Side-chain edits in a nanobody directed at an ABM domain-containing protein

The target was an ABM domain-containing protein from Terriglobales: MFVLHVELKVKTGLQQALENTYREVFVPAISPQPGFQSANLLRPVEDGADYRLTLVFDNQSLQQAWVATDVHQQVWPQVESQCVGFSAIGYNTV

The starting nanobody, numbered sequentially along its chain, was: QVQLQESGGGLVQAGGSLRLSCAASGSVSRNATMGWYRQAPGKQREFVAISYKGEAYYAGSVKGRFTISRDNAKNTVYLQMNSLEPEDTAVYYCNVEQGNDDYWGQGTQVTVSA

Predicted starting complex, target first:
Amino acid sequence: MFVLHVELKVKTGLQQALENTYREVFVPAISPQPGFQSANLLRPVEDGADYRLTLVFDNQSLQQAWVATDVHQQVWPQVESQCVGFSAIGYNTV
Amino acid sequence: QVQLQESGGGLVQAGGSLRLSCAASGSVSRNATMGWYRQAPGKQREFVAISYKGEAYYAGSVKGRFTISRDNAKNTVYLQMNSLEPEDTAVYYCNVEQGNDDYWGQGTQVTVSA
């Protein structure tokens, strides 16, 4: 499986808005995507730490196909606009 | 255990067309993704197109210009590239992913001159 970890630096005061966007916009958009397995948005326990979005796909090419969809181009900016920045690292399960 | 052989690269003028082929030797599942990535000098390898379970998926930069097709009987994937632009210049790599296995070809050079 392919696992993507996205570290989200959320704008001050927009934490609840990010969580709402994740549940109401992002999850419905990614859920029917080919090869999609799971998504989790992780709220940090420590104040001031970043959120983490964990995505699991059957393989990396299917995650790349998701990024290339028109749906992704419509929904990701809504997540991104609530952040001062983000970074992503991909992993393959062993 | 899967070996991939690309062909069809070359030099073409802007606006031209090329057709890439990638033949897989060995067992390729019908549930595998077969497709194409490309790498331009000084850039990271980027997704171009995949065929998966009878559907095709494309990077935004190639939609409407490139067409992927797959012949499961021949274990072969094709990339028809139309309306080529200089920005399409790259080494094009065939990729097959099945289970936890990730296979890459050696790449074929595509050069698009202005």

No experiment underlies the structures or binding outcomes described here; all are computed predictions.

The first mutant combined I50L and E55G in CDR2, and the predicted effect on affinity was beneficial. Leucine met the same target residues as isoleucine (S61, L62 and A65), while position 55 made no lasting contact in either form. Among other shifts, binder Y37 reached target Q64, and binder G60 formed a backbone hydrogen bond with target A68. Leucine may have seated the binder better against this helix, although the edits were not separated. Both were carried forward.

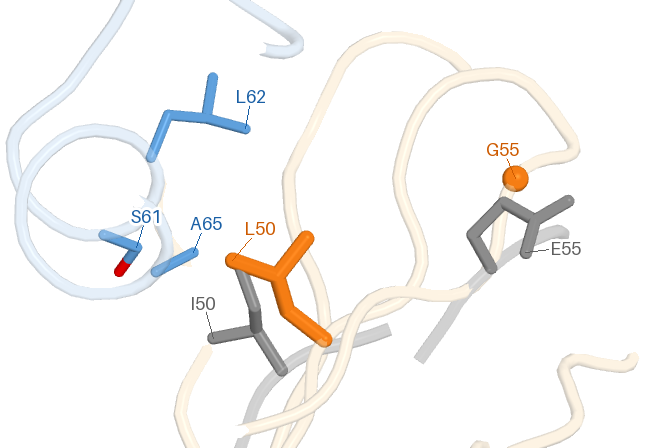
I50L and E55G with target S61, L62 and A65, showing old side chains in gray, new ones in orange and target residues in blue. Here and below, any dashes link polar atoms that lie close in one sampled model; the text counts only contacts that most of the models share.

Once T33V in CDR1 and E97D in CDR3 were made, the modelled interaction was severely undermined. Valine, lacking threonine's hydroxyl, lost the hydrogen bond to target N59. The shorter aspartate still bonded to target S61 but no longer reached Q60. Either loss could have been responsible.

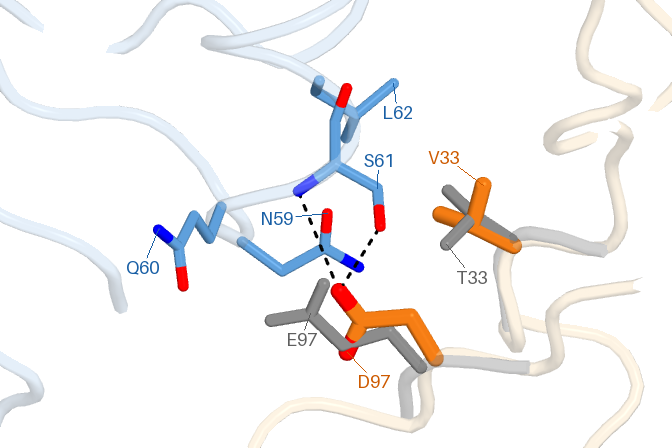
E97D and T33V with target N59, Q60, S61 and L62.

The pairing of A59V in CDR2 with N95D in CDR3 amounted to a predicted downgrade. Valine rested more fully against target A68, and aspartate kept asparagine's hydrogen bond to target S61, but the bond between binder G60 and A68 disappeared. Branching beside G60, or a new negative charge near binder E97, may have been unfavorable.

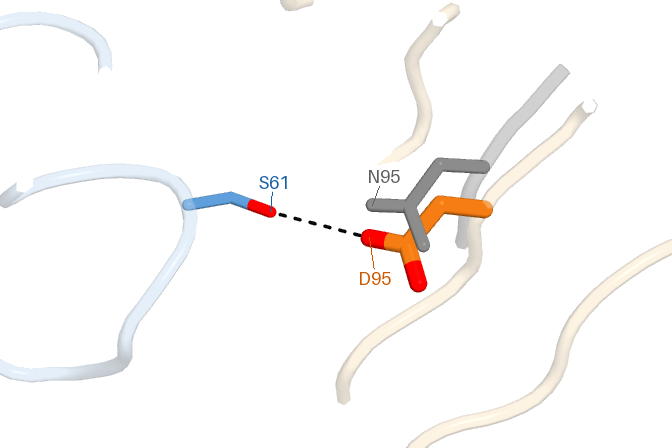
N95D with target S61.

For the mutant carrying T33S and the CDR3 edit N100L, computed affinity fell far below that of the best design so far. Serine still bonded to target N59 but, without threonine's methyl group, lost target L62. Leucine exchanged contact with target N92 and a hydrogen bond to the T93 backbone for contact with V94. This comparison alone could not apportion the cost.

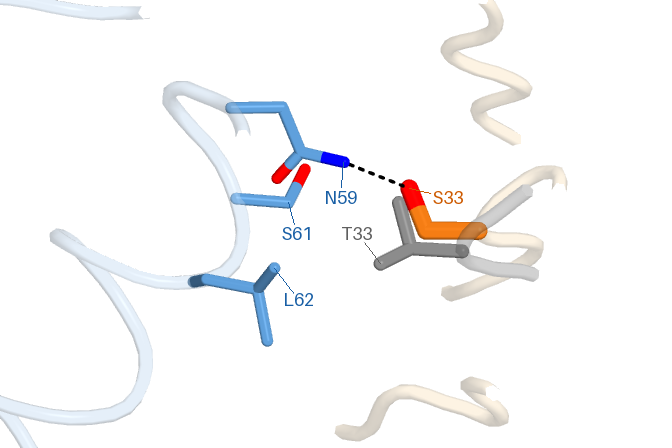
T33S with target N59, S61 and L62.

The L50A mutant was expected to bind much less tightly. Where leucine had covered target S61, L62 and A65, alanine only grazed S61, and binder F47 and G60 both lost their hold on target A68. Position 50 appeared to need enough nonpolar bulk to fill the space against the helix.

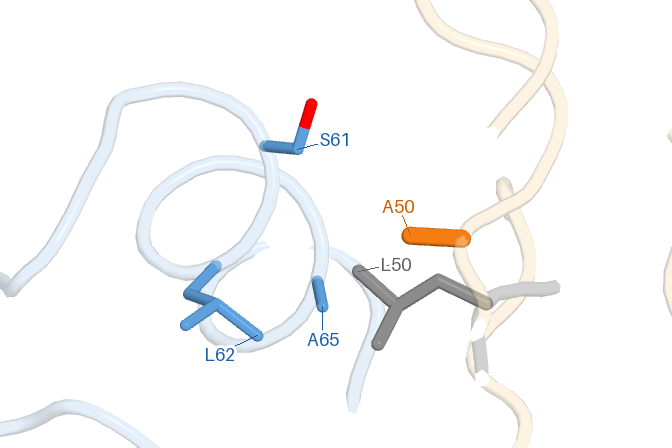
L50A with target S61, L62 and A65.

Checked in silico, L50I with the CDR3 edit G99R looked like a large downgrade. Isoleucine retained leucine's partners, and arginine only brushed target D58, which glycine had not contacted. The links from binder Y37 to target Q64 and binder G60 to target A68, both acquired in the first mutant, were lost. This was consistent with a preference for leucine's shape, although replacing a flexible glycine may also have mattered.

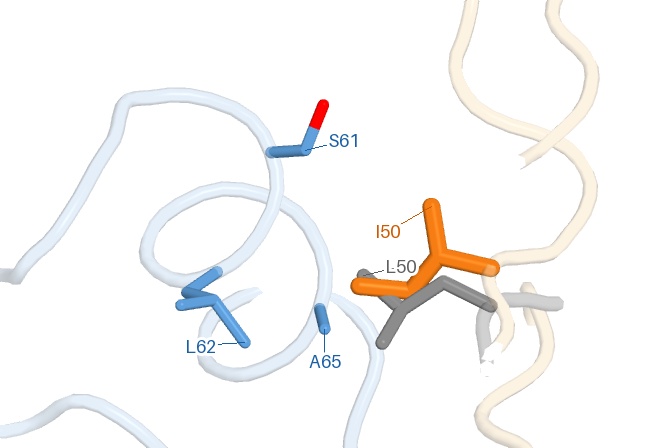
L50I with target S61, L62 and A65.

The predicted effect of Y52K, in CDR2, was strongly detrimental. Tyrosine had lain against target P34 and L62 and hydrogen-bonded to D58, whereas the lysine mutant could not be placed reliably on the target. A charge complementary to D58 was apparently no substitute for the ring.

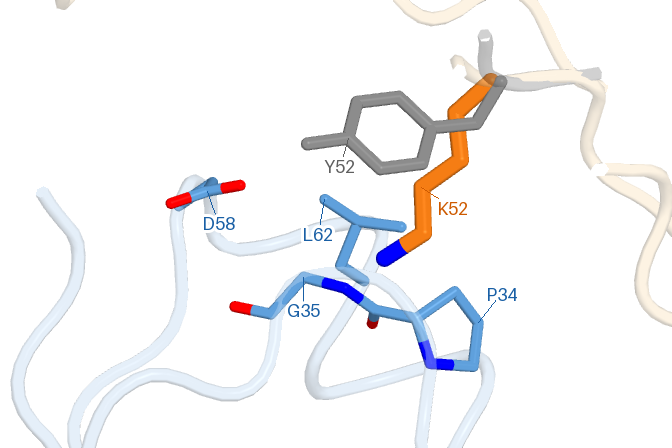
Y52K laid onto the earlier design's pose, with target P34, G35, D58 and L62.

With A59F in place, the modelled interaction was greatly weakened. Despite its size, phenylalanine touched target A68 as faintly as alanine had. Binder L50 lost target A65 and binder G60 lost its bond to A68, suggesting that the rigid ring disturbed the neighboring fit.

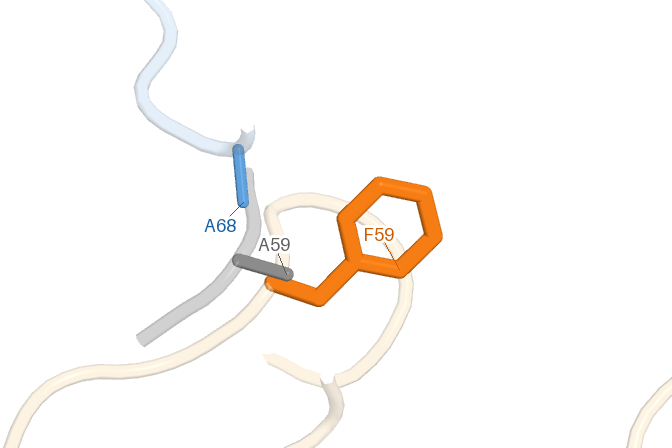
A59F with target A68.

Y52W was best regarded as a downgrade to predicted binding. Tryptophan kept target P34 and L62 and also lay against G35 and D58, but the hydrogen bond to D58 was gone. An aromatic ring seemed able to preserve the pose, though broader contact did not make up for tyrosine's hydroxyl.

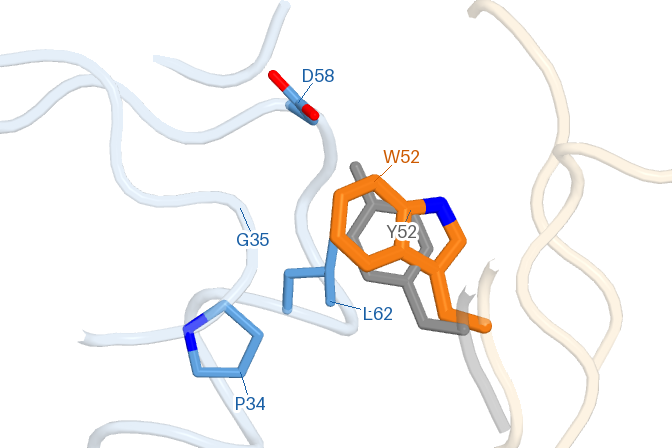
Y52W with target P34, G35, D58 and L62.

The T33D mutant showed a sharp decrease in computed affinity. No dependable binding arrangement emerged, so threonine's contacts with target N59 and L62 had no counterpart to compare. A carboxylate was probably ill suited to a site bordered by the nonpolar L62.

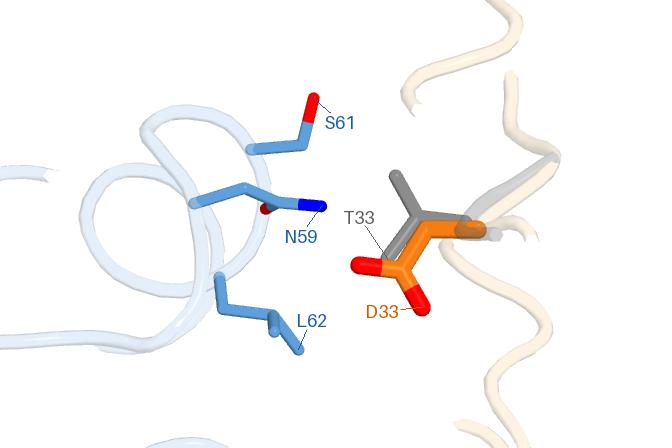
T33D laid onto the earlier design's pose, with target N59, S61 and L62.

The CDR2 mutant Y57F was expected to bind far less tightly than the best design so far. Both rings touched target P34, and the removed hydroxyl had made no evident hydrogen bond to the target. The links from binder L50 to target A65 and binder G60 to target A68 lapsed, but the local contacts did not explain why.

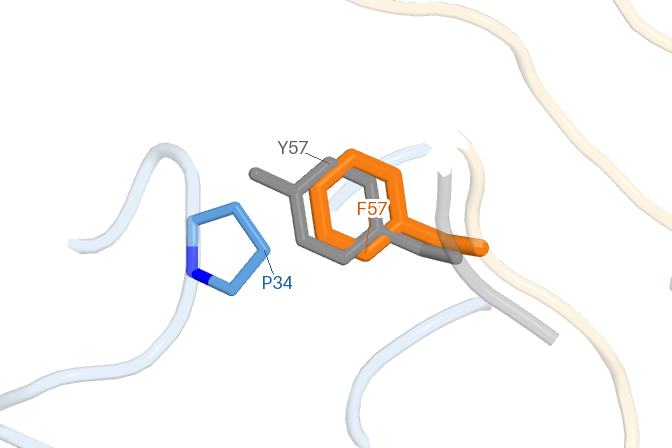
Y57F with target P34.

Assessed in silico, A32G in CDR1 together with N100L looked like an upgrade. Position 32 had no persistent target contact before or after. Leucine stayed against target N92 while giving up the hydrogen bond to T93, and the backbone of binder E97 gained a bond to target N59. Glycine may have let the loops settle differently, but neither edit was tested alone. The result also pointed to T33S as the likelier liability in the earlier N100L mutant. Both new edits were carried forward.

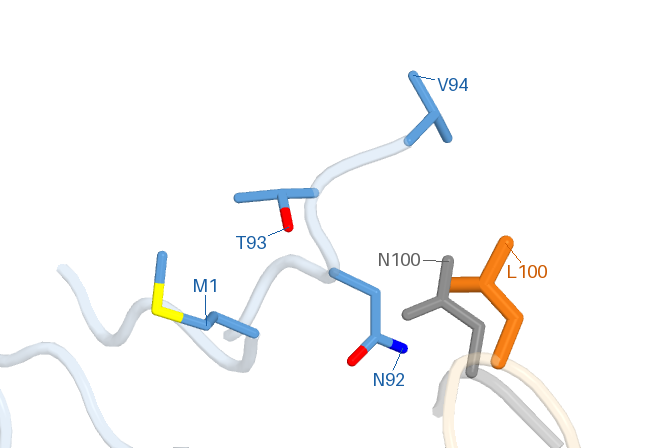
N100L with target M1, N92, T93 and V94.

The effect of A59R on predicted affinity was beneficial. Arginine turned alanine's faint touch on target A68 into a fuller contact, although binder L50 lost target A65. Unlike in the valine and phenylalanine mutants, the bond from binder G60 to A68 survived, perhaps because a long, flexible side chain could lie along the surface without crowding it. This edit was carried forward.

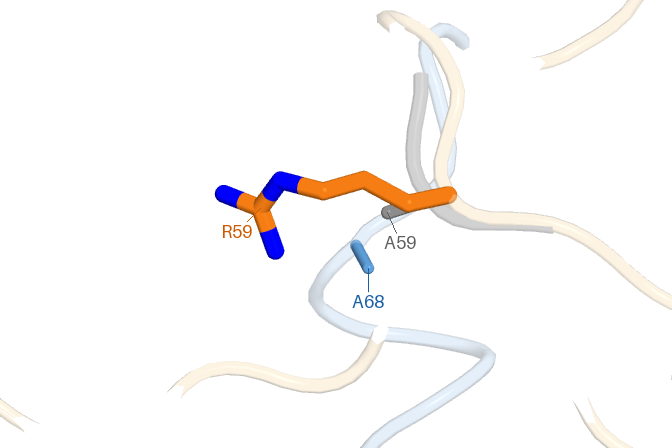
A59R with target A68.

Once Y52D was introduced, the modelled interaction was badly undermined. Tyrosine by then spanned target P34, G35 and L62 while bonding to D58, and without it no credible complex was obtained. Aspartate offered no ring and would probably have been repelled by D58.

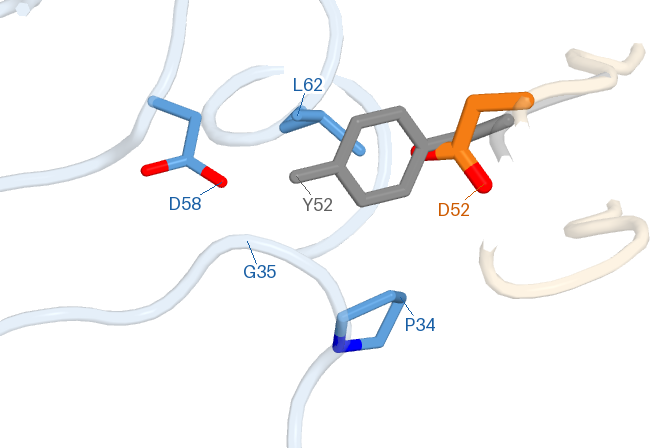
Y52D laid onto the earlier design's pose, with target P34, G35, D58 and L62.

T33Q combined with Y57W represented a major downgrade to predicted binding. The binder's position on the target became uncertain. Glutamine might have been too long for threonine's place by target N59 and L62, or tryptophan too large beside target P34, and these possibilities could not be distinguished.

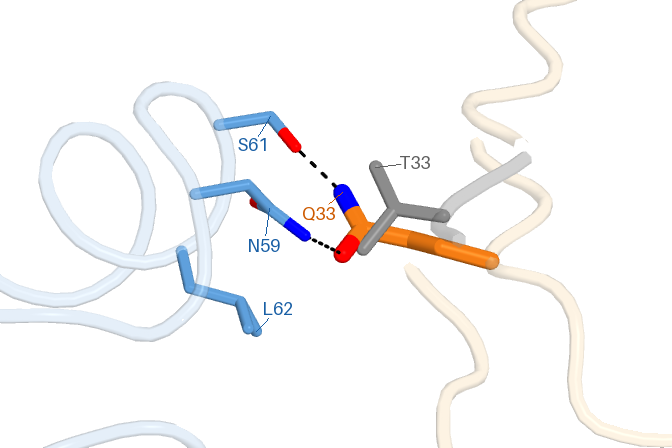
T33Q with target N59, S61 and L62.

For the Y52L mutant, computed affinity dropped far below that of the best design so far. As with lysine and aspartate, no trustworthy pose was found. Hydrophobicity alone thus seemed insufficient, since leucine could supply neither a flat face for target P34 nor a hydrogen bond to D58.

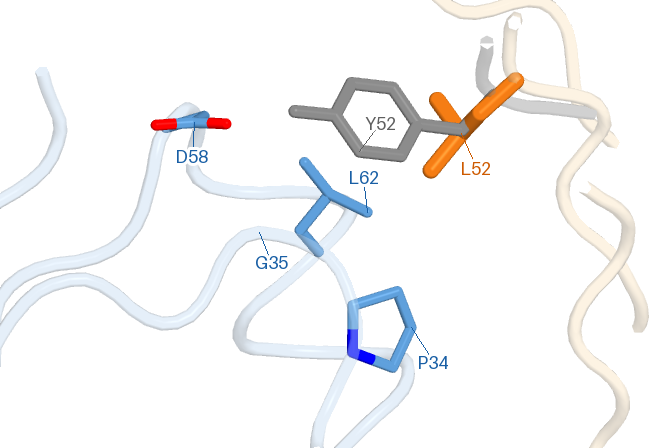
Y52L laid onto the earlier design's pose, with target P34, G35, D58 and L62.

The mutant combining R59A and E97R was expected to bind much less tightly. Alanine again only skimmed target A68, undoing the earlier gain. Arginine at 97 hydrogen-bonded to target S61 and Q64, but the bonds to N59 and to the backbone of Q60 and S61 were lost. A carboxylate suits the exposed amide groups at the start of a helix, whereas arginine cannot accept their hydrogen bonds, so this edit probably added to the cost of the reversion.

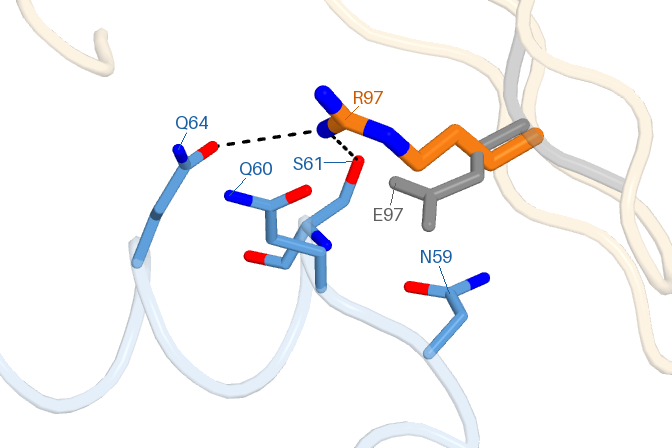
E97R with target N59, Q60, S61 and Q64.

The best design overall carried A32G, I50L, E55G, A59R and N100L. It had a confidently modelled interface and was predicted to bind far better than the starting nanobody.

Its sequence was: QVQLQESGGGLVQAGGSLRLSCAASGSVSRNGTMGWYRQAPGKQREFVALSYKGGAYYRGSVKGRFTISRDNAKNTVYLQMNSLEPEDTAVYYCNVEQGLDDYWGQGTQVTVSA

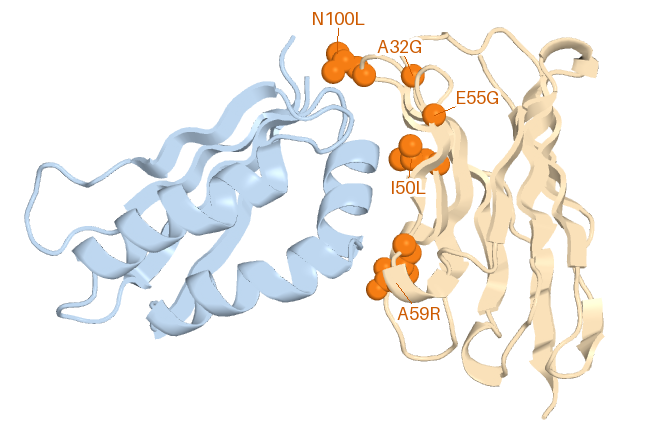
The final complex, with the target in pale blue, the binder in pale orange and the side chains that differ from the start as orange spheres.

Taken together, the predictions favored a binder that gripped the target helix from Q60 to A68 and the neighboring loop residues P34, G35, D58 and N59. At the start of the helix they favored polar partners: the long acidic side chain of binder E97 for the backbone of target Q60 and S61, with binder Y37 and N95 also bonding to S61. Binder T33 supplied both a hydroxyl for target N59 and a methyl for L62. Further along, the predictions favored nonpolar cover from binder L50 and the framework residue F47, and a flexible arginine at binder position 59, beside the backbone bond from G60 to target A68. Tyrosine was preferred at binder positions 52 and 57, both against target P34, with Y52 also bonding to D58.

The predictions argued most clearly against a non-aromatic residue at binder position 52, aspartate at 33, alanine at 50 and phenylalanine at 57 or 59. Shortening E97 or reversing its charge was also disfavored, although this was seen only alongside other edits.